User: The target is heat shock protein 15: MASPESSSPAPIRADVWLWAARFFKTRSLAKQAIDGGKIDLNDGSCKPAKAVHVGDVFRISRGEERLEVEVLALSDKRGPASAAQALYRESEASIAARDAAKAQRKLVGAMAPPGRPDKQARRELRRLKDFM

The starting nanobody is: QLQLVESGGGLVQPGGSLRLSCEASGFILGDSHSYWYRQAPGKQRELVAFITSKGYTRYADSVKGRFTISRDNAKNTVYLQMNSLRPEDTAIYYCAKSEIGQTSFEKYWGKGTPVTVSS

Here is the predicted structure of the unmutated complex.
Amino acid sequence: MASPESSSPAPIRADVWLWAARFFKTRSLAKQAIDGGKIDLNDGSCKPAKAVHVGDVFRISRGEERLEVEVLALSDKRGPASAAQALYRESEASIAARDAAKAQRKLVGAMAPPGRPDKQARRELRRLKDFM
Amino acid sequence: QLQLVESGGGLVQPGGSLRLSCEASGFILGDSHSYWYRQAPGKQRELVAFITSKGYTRYADSVKGRFTISRDNAKNTVYLQMNSLRPEDTAIYYCAKSEIGQTSFEKYWGKGTPVTVSS
């Protein structure tokens, strides 16, 4: 008699969810970030295959950015940016910290010698590449 | 200017109950995640429970079913209701909130409230 395994949906892996939510361009990059210790789940380490649930909290280190997000929904599909943004909510503290860091780097970049892109411009280009 | 002030700890017999409170000032608790940690003598600080800004809760296995975290946004206060207390729950209990530093993720800690469970 077929048994309980056949009717349960597969859990959504942390590497898949991070990719579906567009924090990383590919699943492989998401997996590398997890293996490199850049991802905390619920104040602890996680493995790429760790099951994700609504209400989980990810802390994501991505280059010089640090984001804290709460899982609002699960998906194993990478849709458009609006669908990805619906999967999570960034905490107000996380948004404020990123905005403050961005503003400070603009000030430092305005003091830099001319002729090179400032750190803020390179960071923005990297962020766009990572979101793609 | 930020403050987290814990209260409600004390001495209680096994099987008893305590309700810890953590009142925040200088920020809005509901805008971040709130945590209860504890540190027993000779042990490292460990997570007991947390509540997200959206109100989802998580518990350490050792306290699941006995402890309940909750938040009252009007009072800017997070609570830990502790039932069926055991001697191994003896610890200093700390309230914390998530914090994001320039180079790392951090927590802002209260001063702690001691809980002793003994006959």

Where do they meet?

Reply: With each chain numbered sequentially, the nanobody covers target strands carrying Val57, Arg59, Arg66, Glu68 and Glu70, plus the Asn42–Asp43 loop and a helix around Ser94. All structures here are predicted, and the outcomes are computed from them rather than measured.

User: What happens with S104W+F105Q?

Reply: In CDR3, Ser104 grazes target Arg66, while Phe105 rests against target Arg59, Ile60, Arg66 and Leu67. The modelled interface deteriorates sharply, leaving no reliable pose. Lost aromatic packing may contribute, but this variant cannot separate the substitutions.

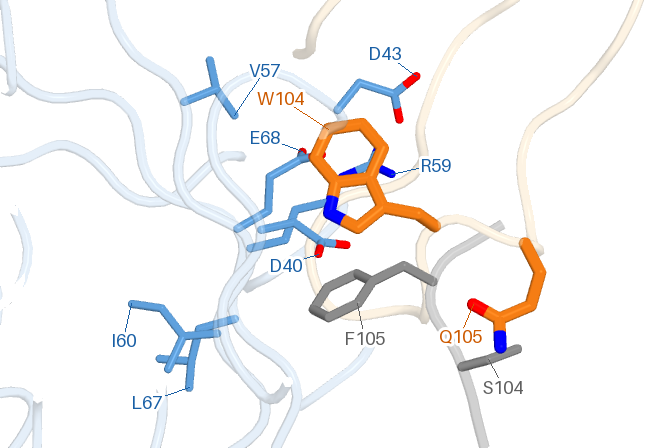
S104W+F105Q is overlaid on the baseline pose, with old side chains gray, new ones orange, and target residues, including Arg59, Ile60 and Leu67, blue. In every panel, a dashed line is a polar contact in that particular model; the description keeps to bonds found in a majority of the models.

User: And S98Y?

Reply: Ser98 in CDR3 hydrogen-bonds to target Glu68. The modelled interface improves, making this the baseline. Tyr98 lies against target Arg59 and hydrogen-bonds to it, apparently outweighing the bonds that binder Tyr37 and Lys107 lose with target Asp43.

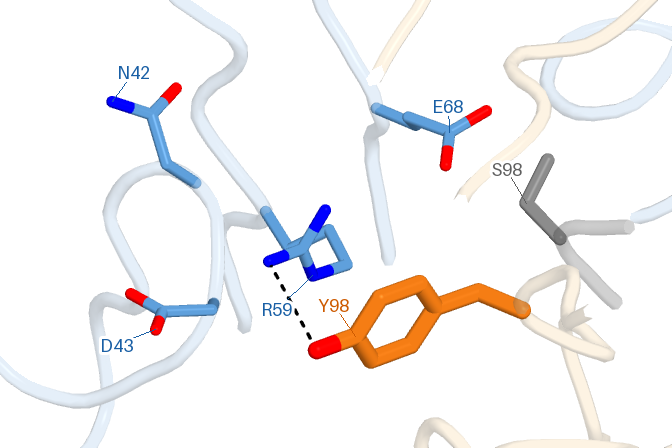
S98Y is shown with target Asp43, Arg59 and Glu68.

User: What about H33A?

Reply: His33 in CDR1 contacts target Val57 and Glu68. The substitution is computed to be favorable and is kept. Ala33 makes a backbone hydrogen bond with target Glu68, and binder Thr52 now meets target Val57. A smaller side chain probably allows a closer approach.

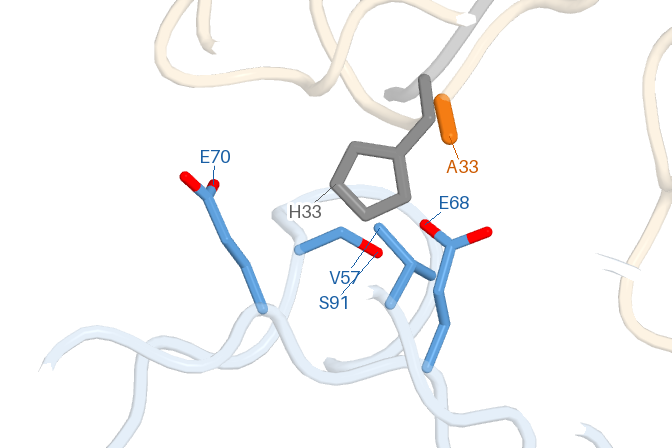
H33A appears beside target Val57, Glu68 and Glu70.

User: How does F50Y fare?

Reply: Phe50 in CDR2 sits against target Asn42 and Val57. The modelled interface deteriorates, so phenylalanine stays. Tyr50 hydrogen-bonds to target Asn42, Asp56 and the Gly55 backbone but leaves Val57. Those bonds may not repay the lost nonpolar contact and the cost of burying a hydroxyl.

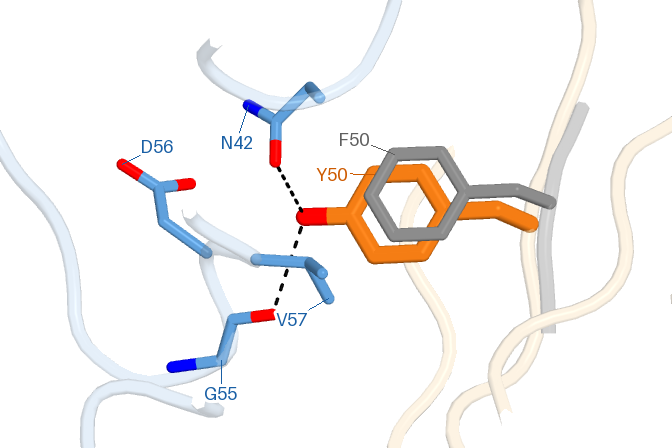
F50Y is shown with target Asn42, Gly55, Asp56 and Val57.

User: And K54L?

Reply: Lys54 in CDR2 lies along target Glu70 and Arg89, near the latter's positive charge. The modelled interface improves, and Leu54 joins the baseline. Leucine keeps both contacts, so the gain likely comes from removing charge repulsion.

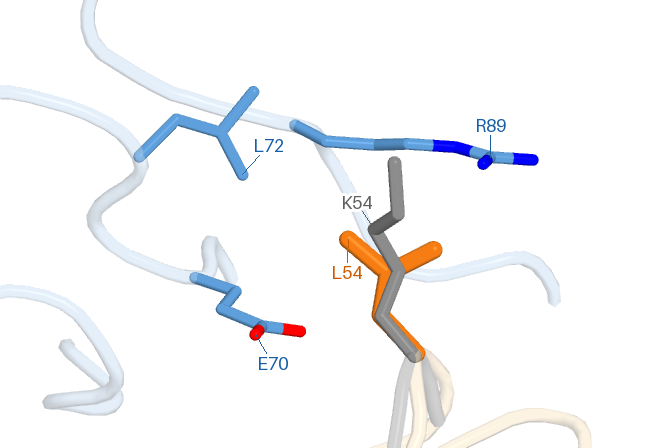
K54L appears with target Glu70, Leu72 and Arg89.

User: What does F50T do?

Reply: It replaces the ring touching target Asn42 and Val57. This is computed to be unfavorable and is dropped. Binder Gln102 gains a hydrogen bond to target Gln104, but Thr50 has no stable contact, probably being too short.

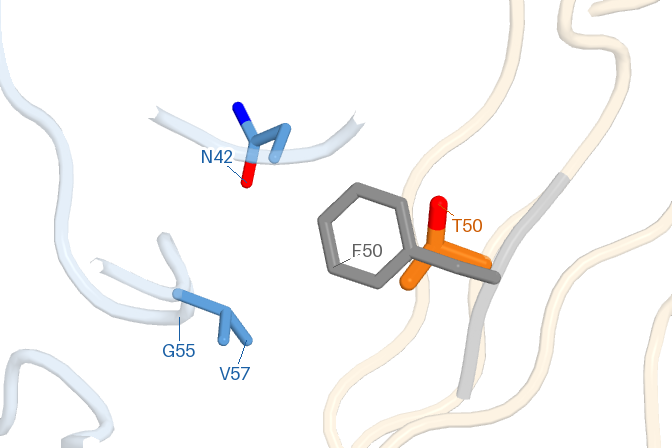
F50T is drawn with target Asn42, Gly55 and Val57.

User: What about Y98L?

Reply: Binder Tyr98 offers target Arg59 both packing and a hydrogen bond. With leucine, the modelled interface deteriorates greatly, so tyrosine remains. Leu98 still touches that arginine without the bond, and binder Asp31 loses contact with target Glu92. Tyrosine's reach and polar tip plausibly both matter.

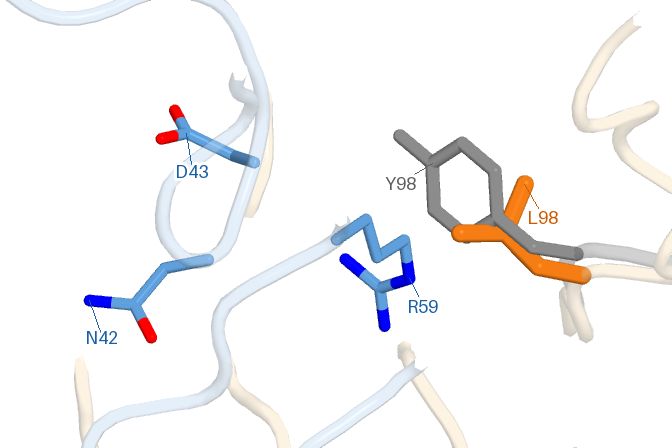
Y98L is shown near target Asn42, Asp43 and Arg59.

User: And F50L?

Reply: Again, binder Phe50 starts against target Asn42 and Val57. The modelled interface is essentially unchanged, and the baseline stands. Leu50 keeps only the Asn42 contact, and binder Gln102 loses its backbone bond with target Arg66. Alongside tyrosine and threonine, this suggests that nonpolar bulk matters more than aromaticity here.

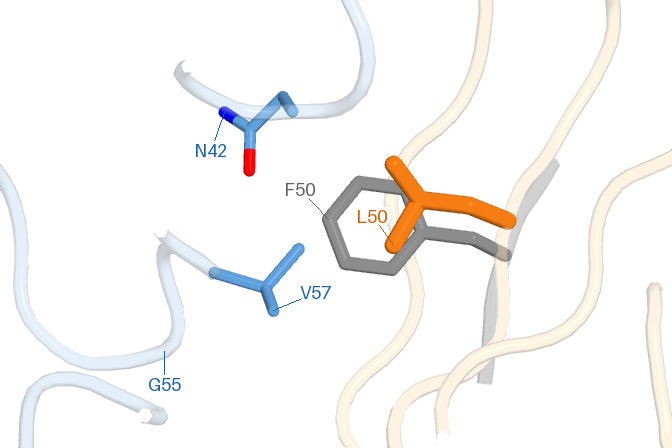
F50L appears beside target Asn42, Gly55 and Val57.

User: How about Y56I+Y98F?

Reply: Tyr56 in CDR2 covers target Val54, Gly55 and Glu70, while binder Tyr98 bonds to target Arg59. The pair is computed to be unfavorable and is set aside. Ile56 only brushes the target, and Phe98 meets Arg59 without a hydrogen bond. Either loss could be responsible.

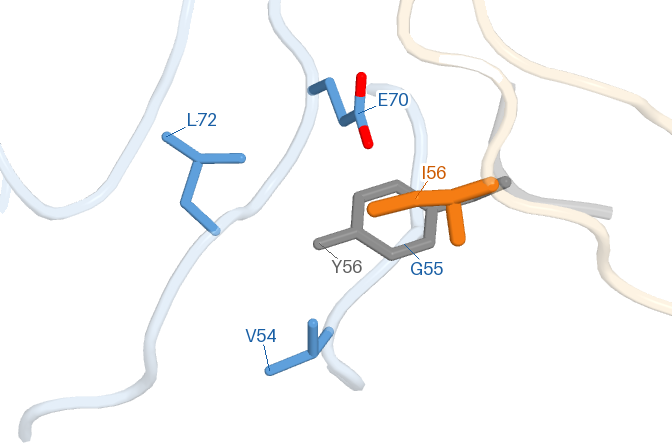
Y56I is shown with target Val54, Gly55 and Glu70.

User: What happens with G101D?

Reply: Gly101 in CDR3 scarcely reaches target Arg66. The modelled interface deteriorates, so the baseline holds. Asp101 forms no salt bridge with that arginine, and binder Gln102 loses its backbone bond to it, perhaps because the loop shifts.

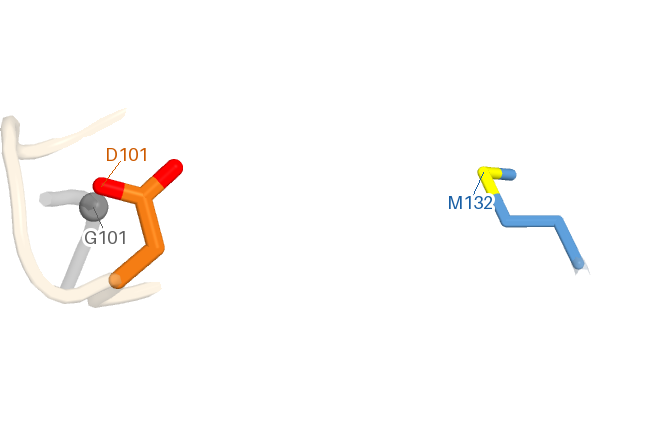
G101D is drawn with target Met132.

User: And G101T+T103G?

Reply: In the baseline, both CDR3 residues only skim target Arg66. The modelled interface improves, and both substitutions carry forward. Gly103 makes backbone hydrogen bonds with target Glu64 and Arg66, while Thr101 grazes target Arg66 and Ala97. Binder Gln102 trades its Arg66 bond for packing against target Glu64 and Ala101. Glycine's flexibility may let the loop settle, though neither substitution is tested alone.

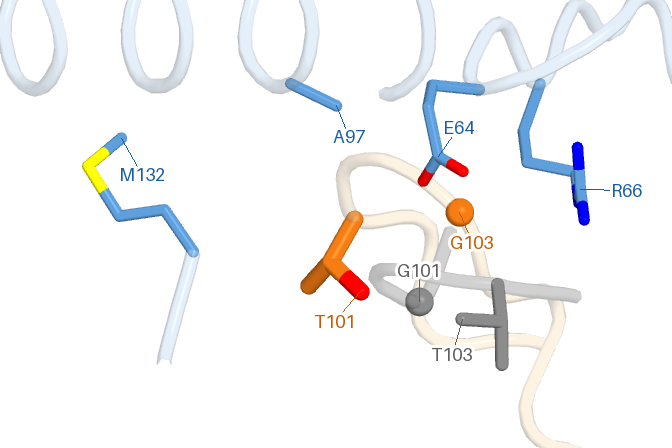
G101T+T103G appears with target Glu64, Arg66 and Ala97.

User: What about S104W by itself?

Reply: Binder Ser104 has only marginal contact with target Arg66. Tryptophan is computed to be strongly unfavorable, so serine stays. Trp104 adds no real packing, and binder Gln102 loses contact with target Glu64. The bulk may distort the loop, but the contacts hardly explain so large an effect.

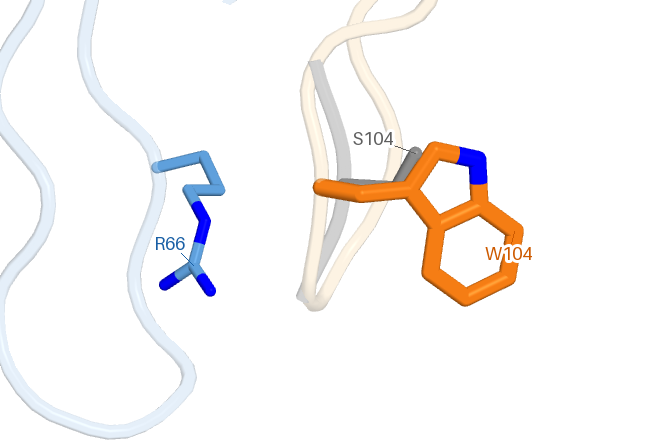
S104W is shown beside target Arg66.

User: How does S53T fare?

Reply: Ser53 in CDR2 hydrogen-bonds to target Glu70 through both backbone and side chain. The substitution is computed to be roughly neutral and is not adopted. Thr53 only brushes target Glu70, Ser91 and Glu92, while binder Ala33 gains contact with target Val57, which may compensate.

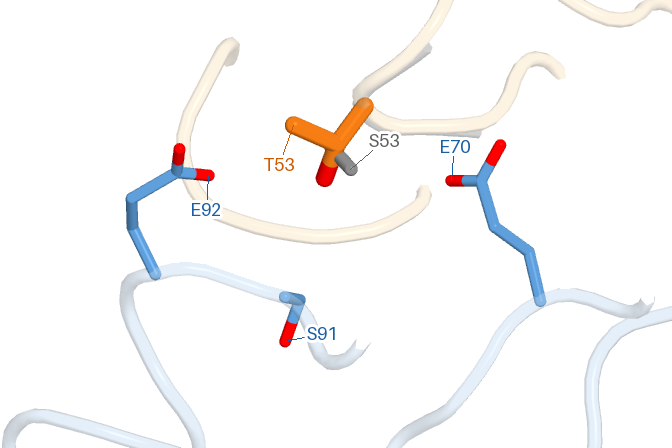
S53T appears with target Glu70, Ser91 and Glu92.

User: And R58K?

Reply: Arg58 in CDR2 forms a salt bridge with target Asp56 and bonds to the target's Val54 backbone. The modelled interface deteriorates, so arginine is retained. Lys58 keeps both interactions, but binder Ala33 loses its bond to target Glu68, and binder Tyr35 and Tyr37 lose contacts with target Asp43. The cost seems indirect.

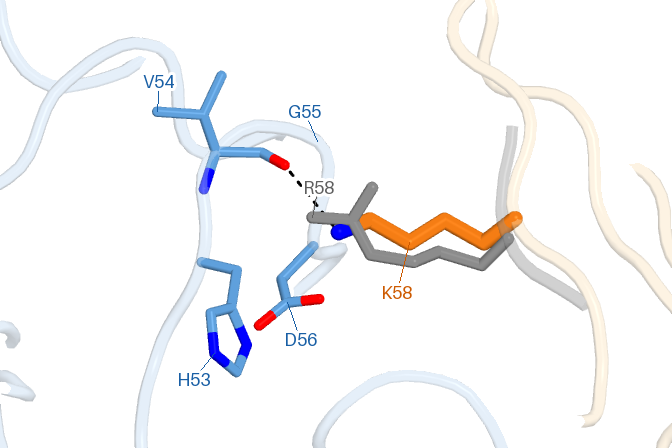
R58K is drawn with target Val54, Gly55 and Asp56.

User: What does F105L do?

Reply: Binder Phe105 nestles among target Arg59, Ile60, Arg66 and Leu67. Leucine is computed to be highly unfavorable and is discarded. No dependable pose emerges, so its contacts are unknown. This patch probably needs a broad, flat ring.

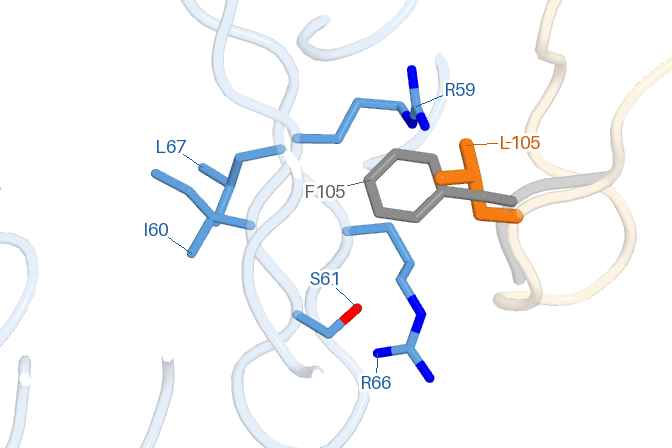
F105L is overlaid on the baseline pose near target Arg59, Ile60, Arg66 and Leu67.

User: What about A33G?

Reply: Binder Ala33 has a backbone hydrogen bond with target Glu68. The modelled interface deteriorates, and alanine stays. Gly33 makes only faint contact with that glutamate. Alanine may be small enough to fit where histidine crowds, yet steadier than glycine.

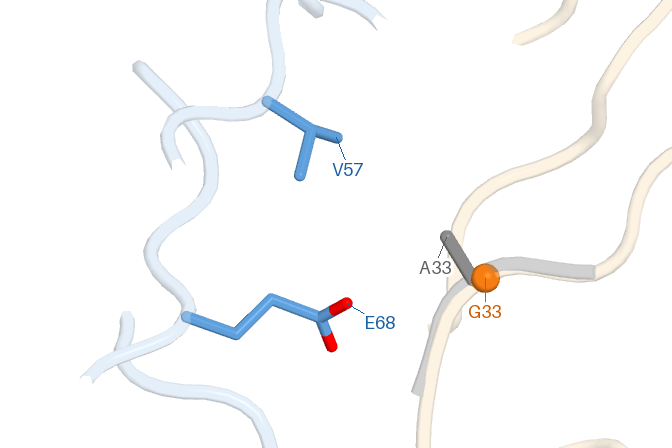
A33G is shown with target Val57 and Glu68.

User: Which variant ranks highest overall?

Reply: The one carrying H33A+K54L+S98Y+G101T+T103G, whose modelled interface improves greatly on the start: QLQLVESGGGLVQPGGSLRLSCEASGFILGDSASYWYRQAPGKQRELVAFITSLGYTRYADSVKGRFTISRDNAKNTVYLQMNSLRPEDTAIYYCAKYEITQGSFEKYWGKGTPVTVSS

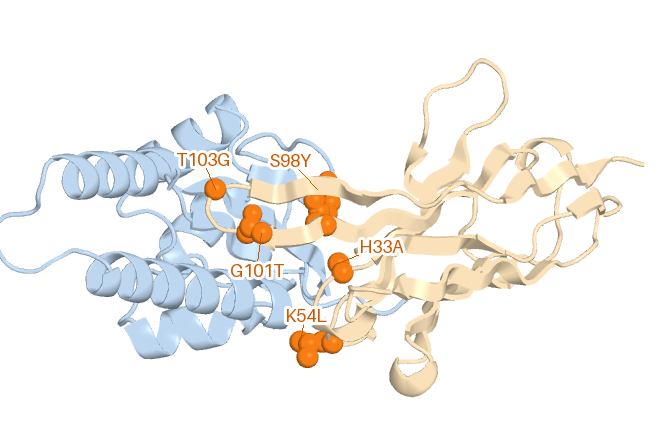
The final complex shows the target pale blue and the binder pale orange, with side chains that differ from the start as orange spheres.

User: What does this target want from a binder?

Reply: The predictions favor two CDR3 aromatics: Phe105 against target Arg59, Ile60, Arg66 and Leu67, and Tyr98 hydrogen-bonding to target Asp43 and Arg59. They also favor close backbone contact, through binder Ala33 at target Glu68 and binder Gly103, accompanied by Thr101, at target Glu64 and Arg66. In CDR2, they prefer phenylalanine or leucine at 50, uncharged leucine at 54 beside target Arg89, and arginine at 58 facing target Asp56.

For the binder, they argue against leucine at 98 or 105, tryptophan at 104, aspartate at 101, tyrosine or threonine at 50, and histidine or glycine at 33.